# Binding the strands and loops of a DUF1573 domain

A protein surface made of β-strands and loops poses a problem of exchange. Its exposed polar groups already hydrogen-bond to water, so a binder that covers them must supply replacement partners while also fitting the hydrophobic side chains nearby. Our example is a DUF1573 domain-containing protein from Rikenellaceae, paired with a 93-residue minibinder. All structures and outcomes here are computed predictions, untested by experiment.

Target sequence: MMKFEQTSSDFGEVAQGEKVVLFYTFENAGGSDLVIYEAIPSCGCTSPKFDESPVKPGEKRTVEVTFDSDGWSGKQQKSITFKTNGVPDYTTILLSGTVN

Starting binder sequence: GEPYIVKAKVKIEGKSYEIERELFNKPGSSKYLELDEYDFLEINFIREGDIVKAEITLLYNNKLQMVKVELKIGEKHSIKLDGVKELEIEYVQ

This is the structural model for those sequences.
Amino acid sequence: MMKFEQTSSDFGEVAQGEKVVLFYTFENAGGSDLVIYEAIPSCGCTSPKFDESPVKPGEKRTVEVTFDSDGWSGKQQKSITFKTNGVPDYTTILLSGTVN
Amino acid sequence: GEPYIVKAKVKIEGKSYEIERELFNKPGSSKYLELDEYDFLEINFIREGDIVKAEITLLYNNKLQMVKVELKIGEKHSIKLDGVKELEIEYVQ
């Protein structure tokens, strides 16, 4: 089971063209290795980076998410969905904020 | 230029949602609706010239669905997704 300490993060307000970097920590809360098959951003403006090797039970890891605000304005709410071998199959994190 | 106005109506599990966004000369804004602990609907509105692209992501009952539609001014599209009673997107101006 892929369990995030926080599933959402608010970057506040940024000027257009700024790149936002956010960190999300998760744990394998299950009893067997967690395999992450895909990380599916809702748009190409967000990029997750993380160690993609199997995660042992009880192990914690960090996902680094970069949002490129160039070409966006106003309210933003972006998701990244991970497809895993866990239950449930999908786990989602959210970033939100405003681009001025 | 004047802002582009996009609207969406969503009915799912007997609940109704209305979304409105203004898009200026910069192309995109988005809305995320939390439907349940794990389920969500997200719409990204992206302006490309005279067209608005709506990129829709739905996670519902352990099924991820992703659909893209393009709208011109005055167009209204009804979109079929599993588990959604009504999803209608309109590009007003």

In the starting model, the binder's strand 3 and the loop before it run along target residues 71 to 79. Binder strand 4 faces target S42, W72, K78, S79 and T92, while strands 5 and 6 reach target I40 and Y90. Each round makes an edit to the parent sequence, meaning the best design so far, and is judged against it.

## Binder strand 3

Round 1 makes the edit S30->N in strand 3. The bottom line is improved predicted binding. Serine pairs backbone to backbone with target K75 and hydrogen-bonds to the backbone of target Q77. Asparagine gives up the K75 pairing, keeps the Q77 bond, and lies against target Q76 and Q77. Nearby, binder P27 gains contact with target S73, while binder G28, S29 and Y32 lose hydrogen bonds. The strand seems to resettle, and the larger amide may offer a closer fit that outweighs those losses. N30 enters the parent sequence.

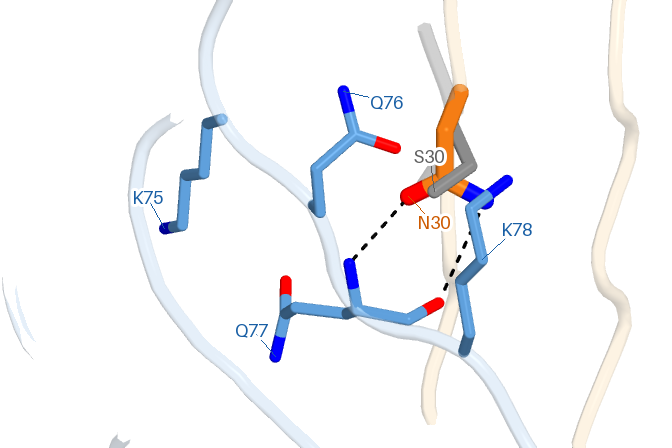
The S30->N edit beside target K75, Q76, Q77 and K78, with the old side chain in gray, the new one in orange and target residues in blue. Each close-up shows one of several predicted models, with close polar atoms joined by dashes; the discussion ignores those that don't recur across predictions.

Round 2 tries G28->N in the same strand. For predicted binding, the edit is inconsequential. Both residues pair with the backbones of target G71 and S73. Asparagine adds a side-chain bond to the G71 backbone and rests on target G71 and W72, but binder P27 loses touch with W72. The preserved backbone pairing may matter more than this trade, and G28 stays.

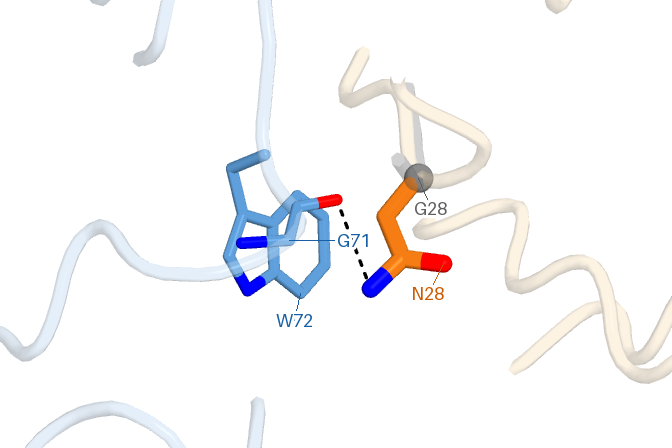
The G28->N edit with target G71 and W72.

Round 3 tests N30->W. This variant is expected to lose affinity. Tryptophan spreads over target K75, Q76 and Q77, and bonds to the backbone of K75 instead of Q77. Binder G28 loses its pairing with target S73, and binder P27 leaves target W72 and S73. The bulky indole probably disturbs the way the whole segment lies, so we keep N30.

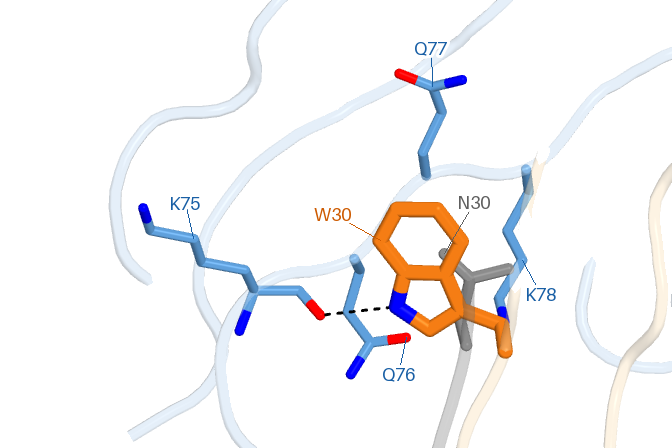
The N30->W edit with target K75, Q76, Q77 and K78.

## Strands 4 and 5, opposite target S42

Round 4 introduces T57->N in strand 5. The prediction flags a loss of affinity. Threonine only grazes target S42, whereas asparagine presses against it and hydrogen-bonds to its backbone. These contacts do not explain the loss, although β-branched threonine generally suits a strand better than asparagine does. T57 stays.

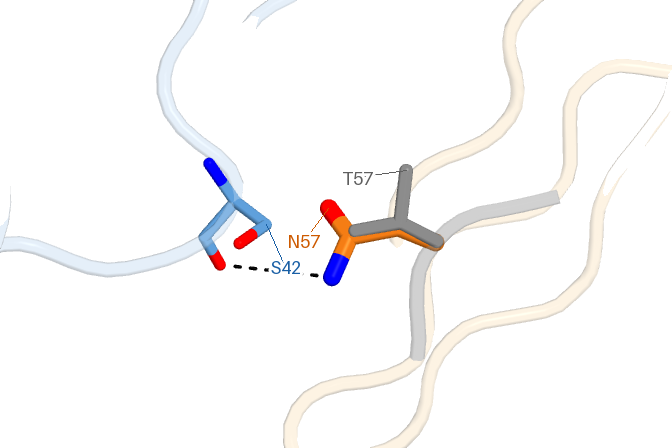
The T57->N edit with target S42.

Round 5 makes E42->R in strand 4. The upshot is much poorer predicted binding. Binder E42 hydrogen-bonds to the side chains of target S42 and S79 and to the S79 backbone, while lying against target K78. The arginine variant cannot be placed on the target with confidence, so its contacts are unknown. Putting a positive hydrogen-bond donor in place of a negative acceptor, next to a lysine, is a plausible cause. The edit is dropped.

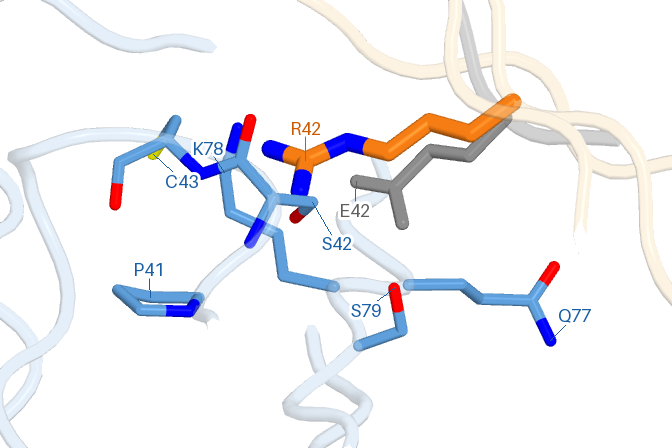
The E42->R variant laid onto the earlier design's pose, with target P41, S42, C43, Q77, K78 and S79.

Round 6 tries E42->D. For computed binding, this is very harmful. Aspartate still bonds to target S42 but loses the contacts with target K78 and S79. Binder N44 gains a bond to the target S42 backbone, while binder P27 and N30 lose contact with target W72 and Q76, respectively. Charge alone seems insufficient: a side chain shorter by a methylene apparently cannot span the site. E42 remains.

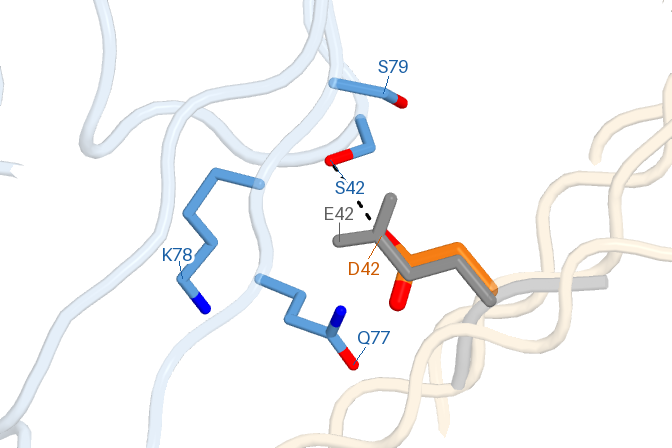
The E42->D edit with target S42, Q77, K78 and S79.

## The loop leading into strand 3

Round 7 tests P27->K in this loop. The variant is predicted to gain a great deal of affinity. Proline rests against target Q16, G71, W72 and S73, whereas lysine touches just Q16 and hydrogen-bonds to it. The contacts alone hardly account for so large a gain. Proline restricts the backbone and lacks an amide hydrogen, so replacing it with a flexible, charged residue may let the loop settle more comfortably. K27 joins the parent sequence.

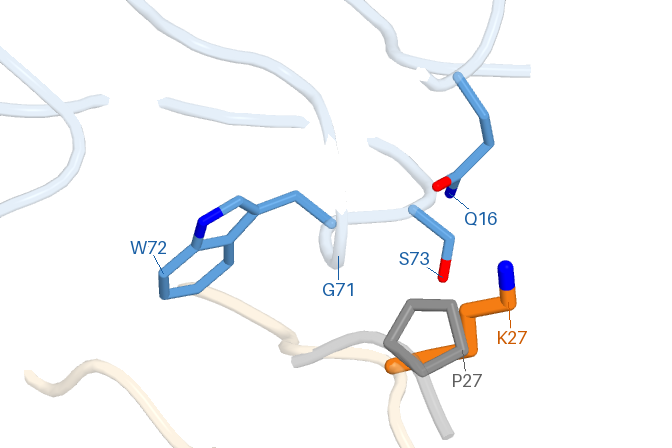
The P27->K edit with target Q16, G71, W72 and S73.

Round 8 returns to strand 3 with N30->M. Here the flag is for a large predicted loss of affinity. Methionine lies against target Q76 and Q77, as asparagine does, but the hydrogen bond to the Q77 backbone disappears. Serine and asparagine both make that bond, while tryptophan and methionine do not, which suggests that covering this spot is a poor substitute for bonding to it. N30 is retained.

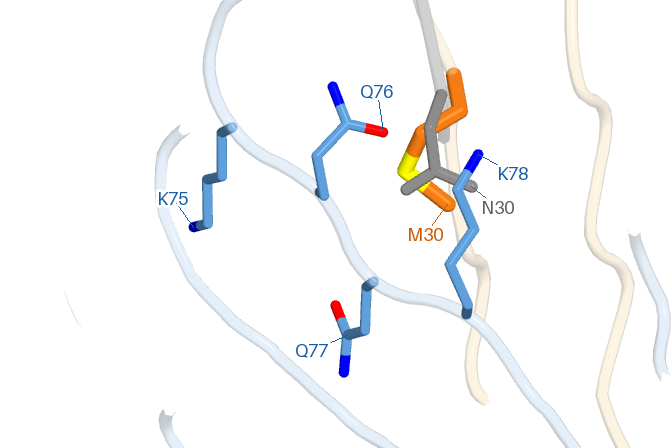
The N30->M edit with target K75, Q76, Q77 and K78.

## Strands 5 and 6 and the loop after strand 3

Round 9 introduces M66->K in strand 6. In short, predicted binding is unaffected. Methionine packs against target I40. Lysine, with its long aliphatic stem, keeps that contact and adds a hydrogen bond to the backbone of target P41. The new bond may only repay the cost of drawing a charged group away from water. M66 stays.

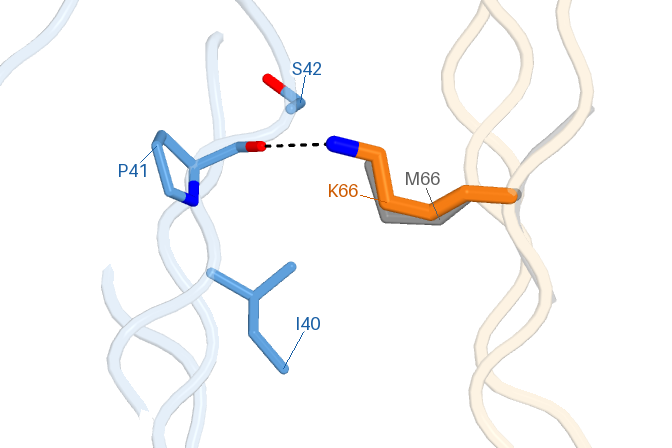
The M66->K edit with target I40, P41 and S42.

Round 10 makes D36->S in the loop after strand 3. The edit is of little consequence for modelled binding. Neither residue keeps a stable contact with the target, so removing the charge presumably changes little at the interface. The parent sequence keeps D36.

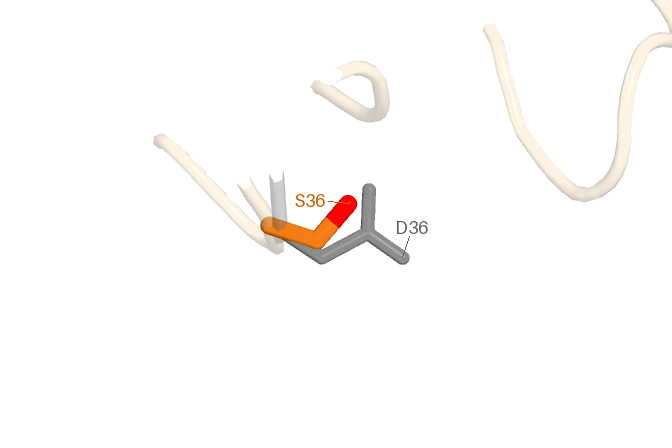
The D36->S edit, with no target residue close enough to be drawn.

Round 11 tries L59->V in strand 5. This variant is expected to lose much of its affinity. Leucine packs against target Y90, while valine misses it and merely brushes target T81. Both side chains are hydrophobic, so the likely issue is reach, with the shorter one leaving a gap beside the tyrosine. L59 stays.

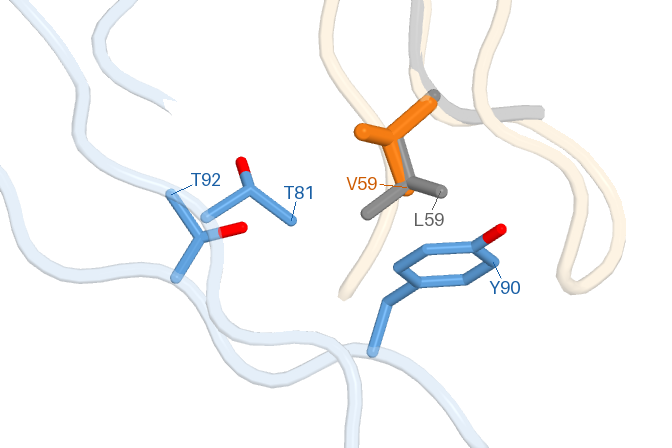
The L59->V edit with target T81, Y90 and T92.

## Strand 3 and strand 6

Round 12 tests S29->Q in strand 3. The prediction flags a gain in affinity. In the parent sequence, serine scarcely reaches target W72. The longer glutamine hydrogen-bonds to the backbone of target S73, plausibly securing this end of the strand. Binder K27 meanwhile loses its contacts with target Q16, which suggests that they are dispensable. Q29 is carried forward.

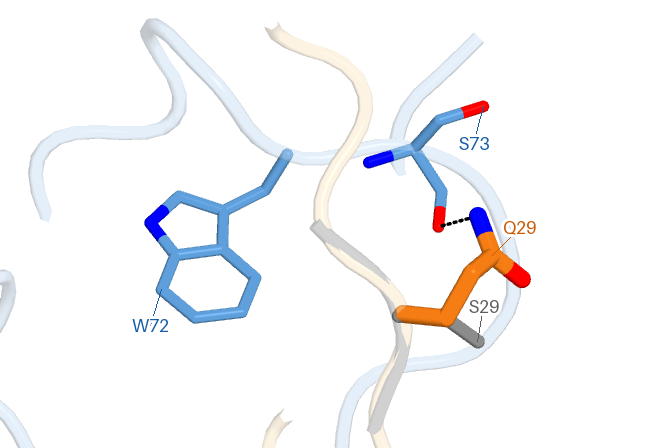
The S29->Q edit with target W72 and S73.

Round 13 makes M66->Q in strand 6. The net result is essentially unchanged predicted binding. Glutamine exchanges the packing on target I40 for a bond to the target P41 backbone. Binder E42 also gains packing against target S42, and binder L64 against target T81. Together with the lysine result, this suggests that position 66 accepts a long side chain offering packing, a hydrogen bond or both. M66 remains.

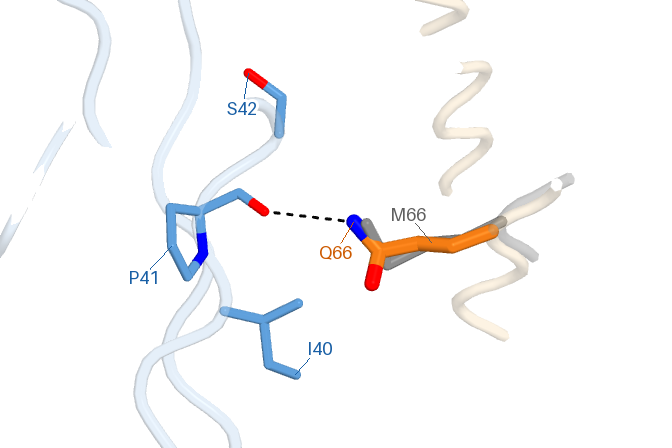
The M66->Q edit with target I40, P41 and S42.

Round 14 introduces L64->F, also in strand 6. For predicted binding, it makes no real difference. Both side chains sit against target I40 and Y90, and the ring extends to target T81 as well. Leucine may already cover the useful hydrophobic surface, and it is kept.

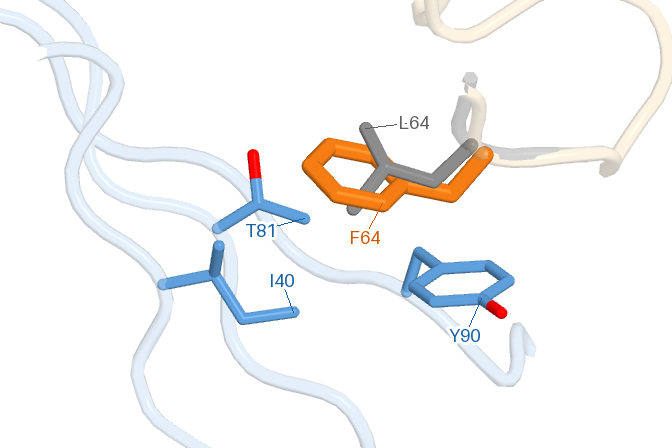
The L64->F edit with target I40, T81 and Y90.

## Contacts with target S73 and S79

Round 15 tries Q29->L in strand 3. The variant is predicted to lose affinity sharply. Leucine cannot reproduce glutamine's bond to the target S73 backbone and makes only glancing contact with target W72 and S73. A new contact between binder L64 and target T81 does not compensate. Since serine also lacks the S73 bond, part of this large penalty may come from placing a nonpolar group near polar backbone. Q29 stays.

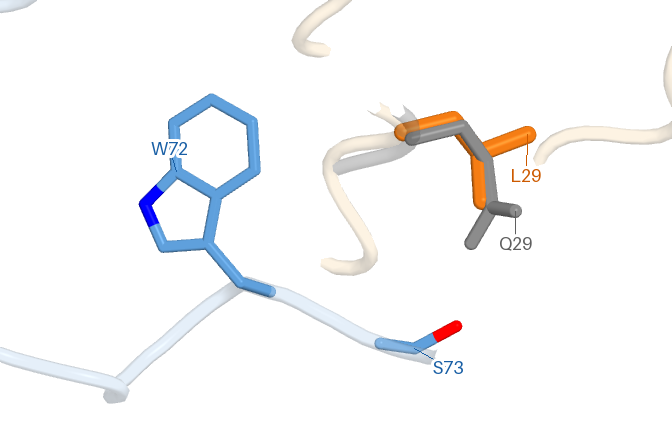
The Q29->L edit with target W72 and S73.

Round 16 tests K27->R in the loop before strand 3. The prediction flags no appreciable change in affinity. Lysine now rests on target S73, and arginine does the same. The two long, positive side chains appear interchangeable here, although this does not tell us whether their advantage over proline comes from charge or flexibility. K27 is kept.

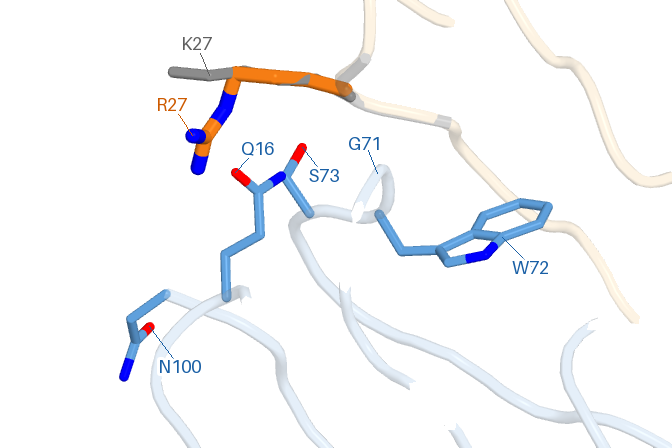
The K27->R edit with target Q16, G71, W72, S73 and N100.

Round 17 makes E42->L in strand 4. The bottom line is far weaker predicted binding. Leucine packs against target S42 and K78, but glutamate's hydrogen bonds to target S42 and S79 are gone. Binder N44 picks up a bond to the target S42 backbone, and binder N30 loses packing against target Q77. Read alongside arginine and aspartate, this suggests that the site needs both the carboxylate and the length to deliver it. E42 stays.

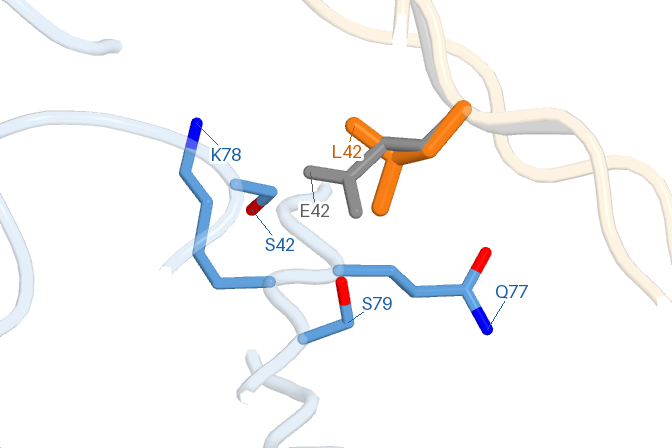
The E42->L edit with target S42, Q77, K78 and S79.

## The whole interface

The best design carries P27->K/S29->Q/S30->N. It is predicted to bind far better than the starting design, and its interface is modelled with confidence.

Final binder sequence: GEPYIVKAKVKIEGKSYEIERELFNKKGQNKYLELDEYDFLEINFIREGDIVKAEITLLYNNKLQMVKVELKIGEKHSIKLDGVKELEIEYVQ

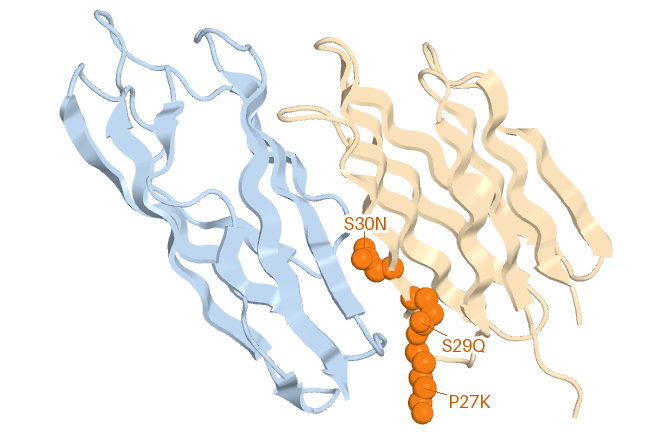
The whole final complex, with the target in pale blue, the binder in pale orange and the side chains that differ from the start as orange spheres.

The predictions favor a binder that meets this target's exposed backbone with well-placed polar groups. On strand 3, that means backbone pairing from position 28 to target G71 and S73, glutamine at 29 to bond to target S73, and asparagine at 30 to bond to target Q77. In the preceding loop, lysine or arginine at 27 is preferred to proline. On strand 4, binder position 42 calls for glutamate, reaching target S42 and S79 beside K78.

The hydrophobic contacts are best served by leucine at binder position 59 against target Y90, and leucine or phenylalanine at 64 against target I40 and Y90. Binder positions 36 and 66 look more forgiving. Binder Y32, F40, N44, I46 and N62 also touch the target, but their preferences are untested.

The predictions argue against large hydrophobic side chains at binder positions 29 and 30, a shorter, nonpolar or positive residue at 42, valine at 59 and asparagine at 57. Extra contacts alone are no assurance of better predicted binding, since a side chain must have both the chemistry and the reach to suit the target groups it faces.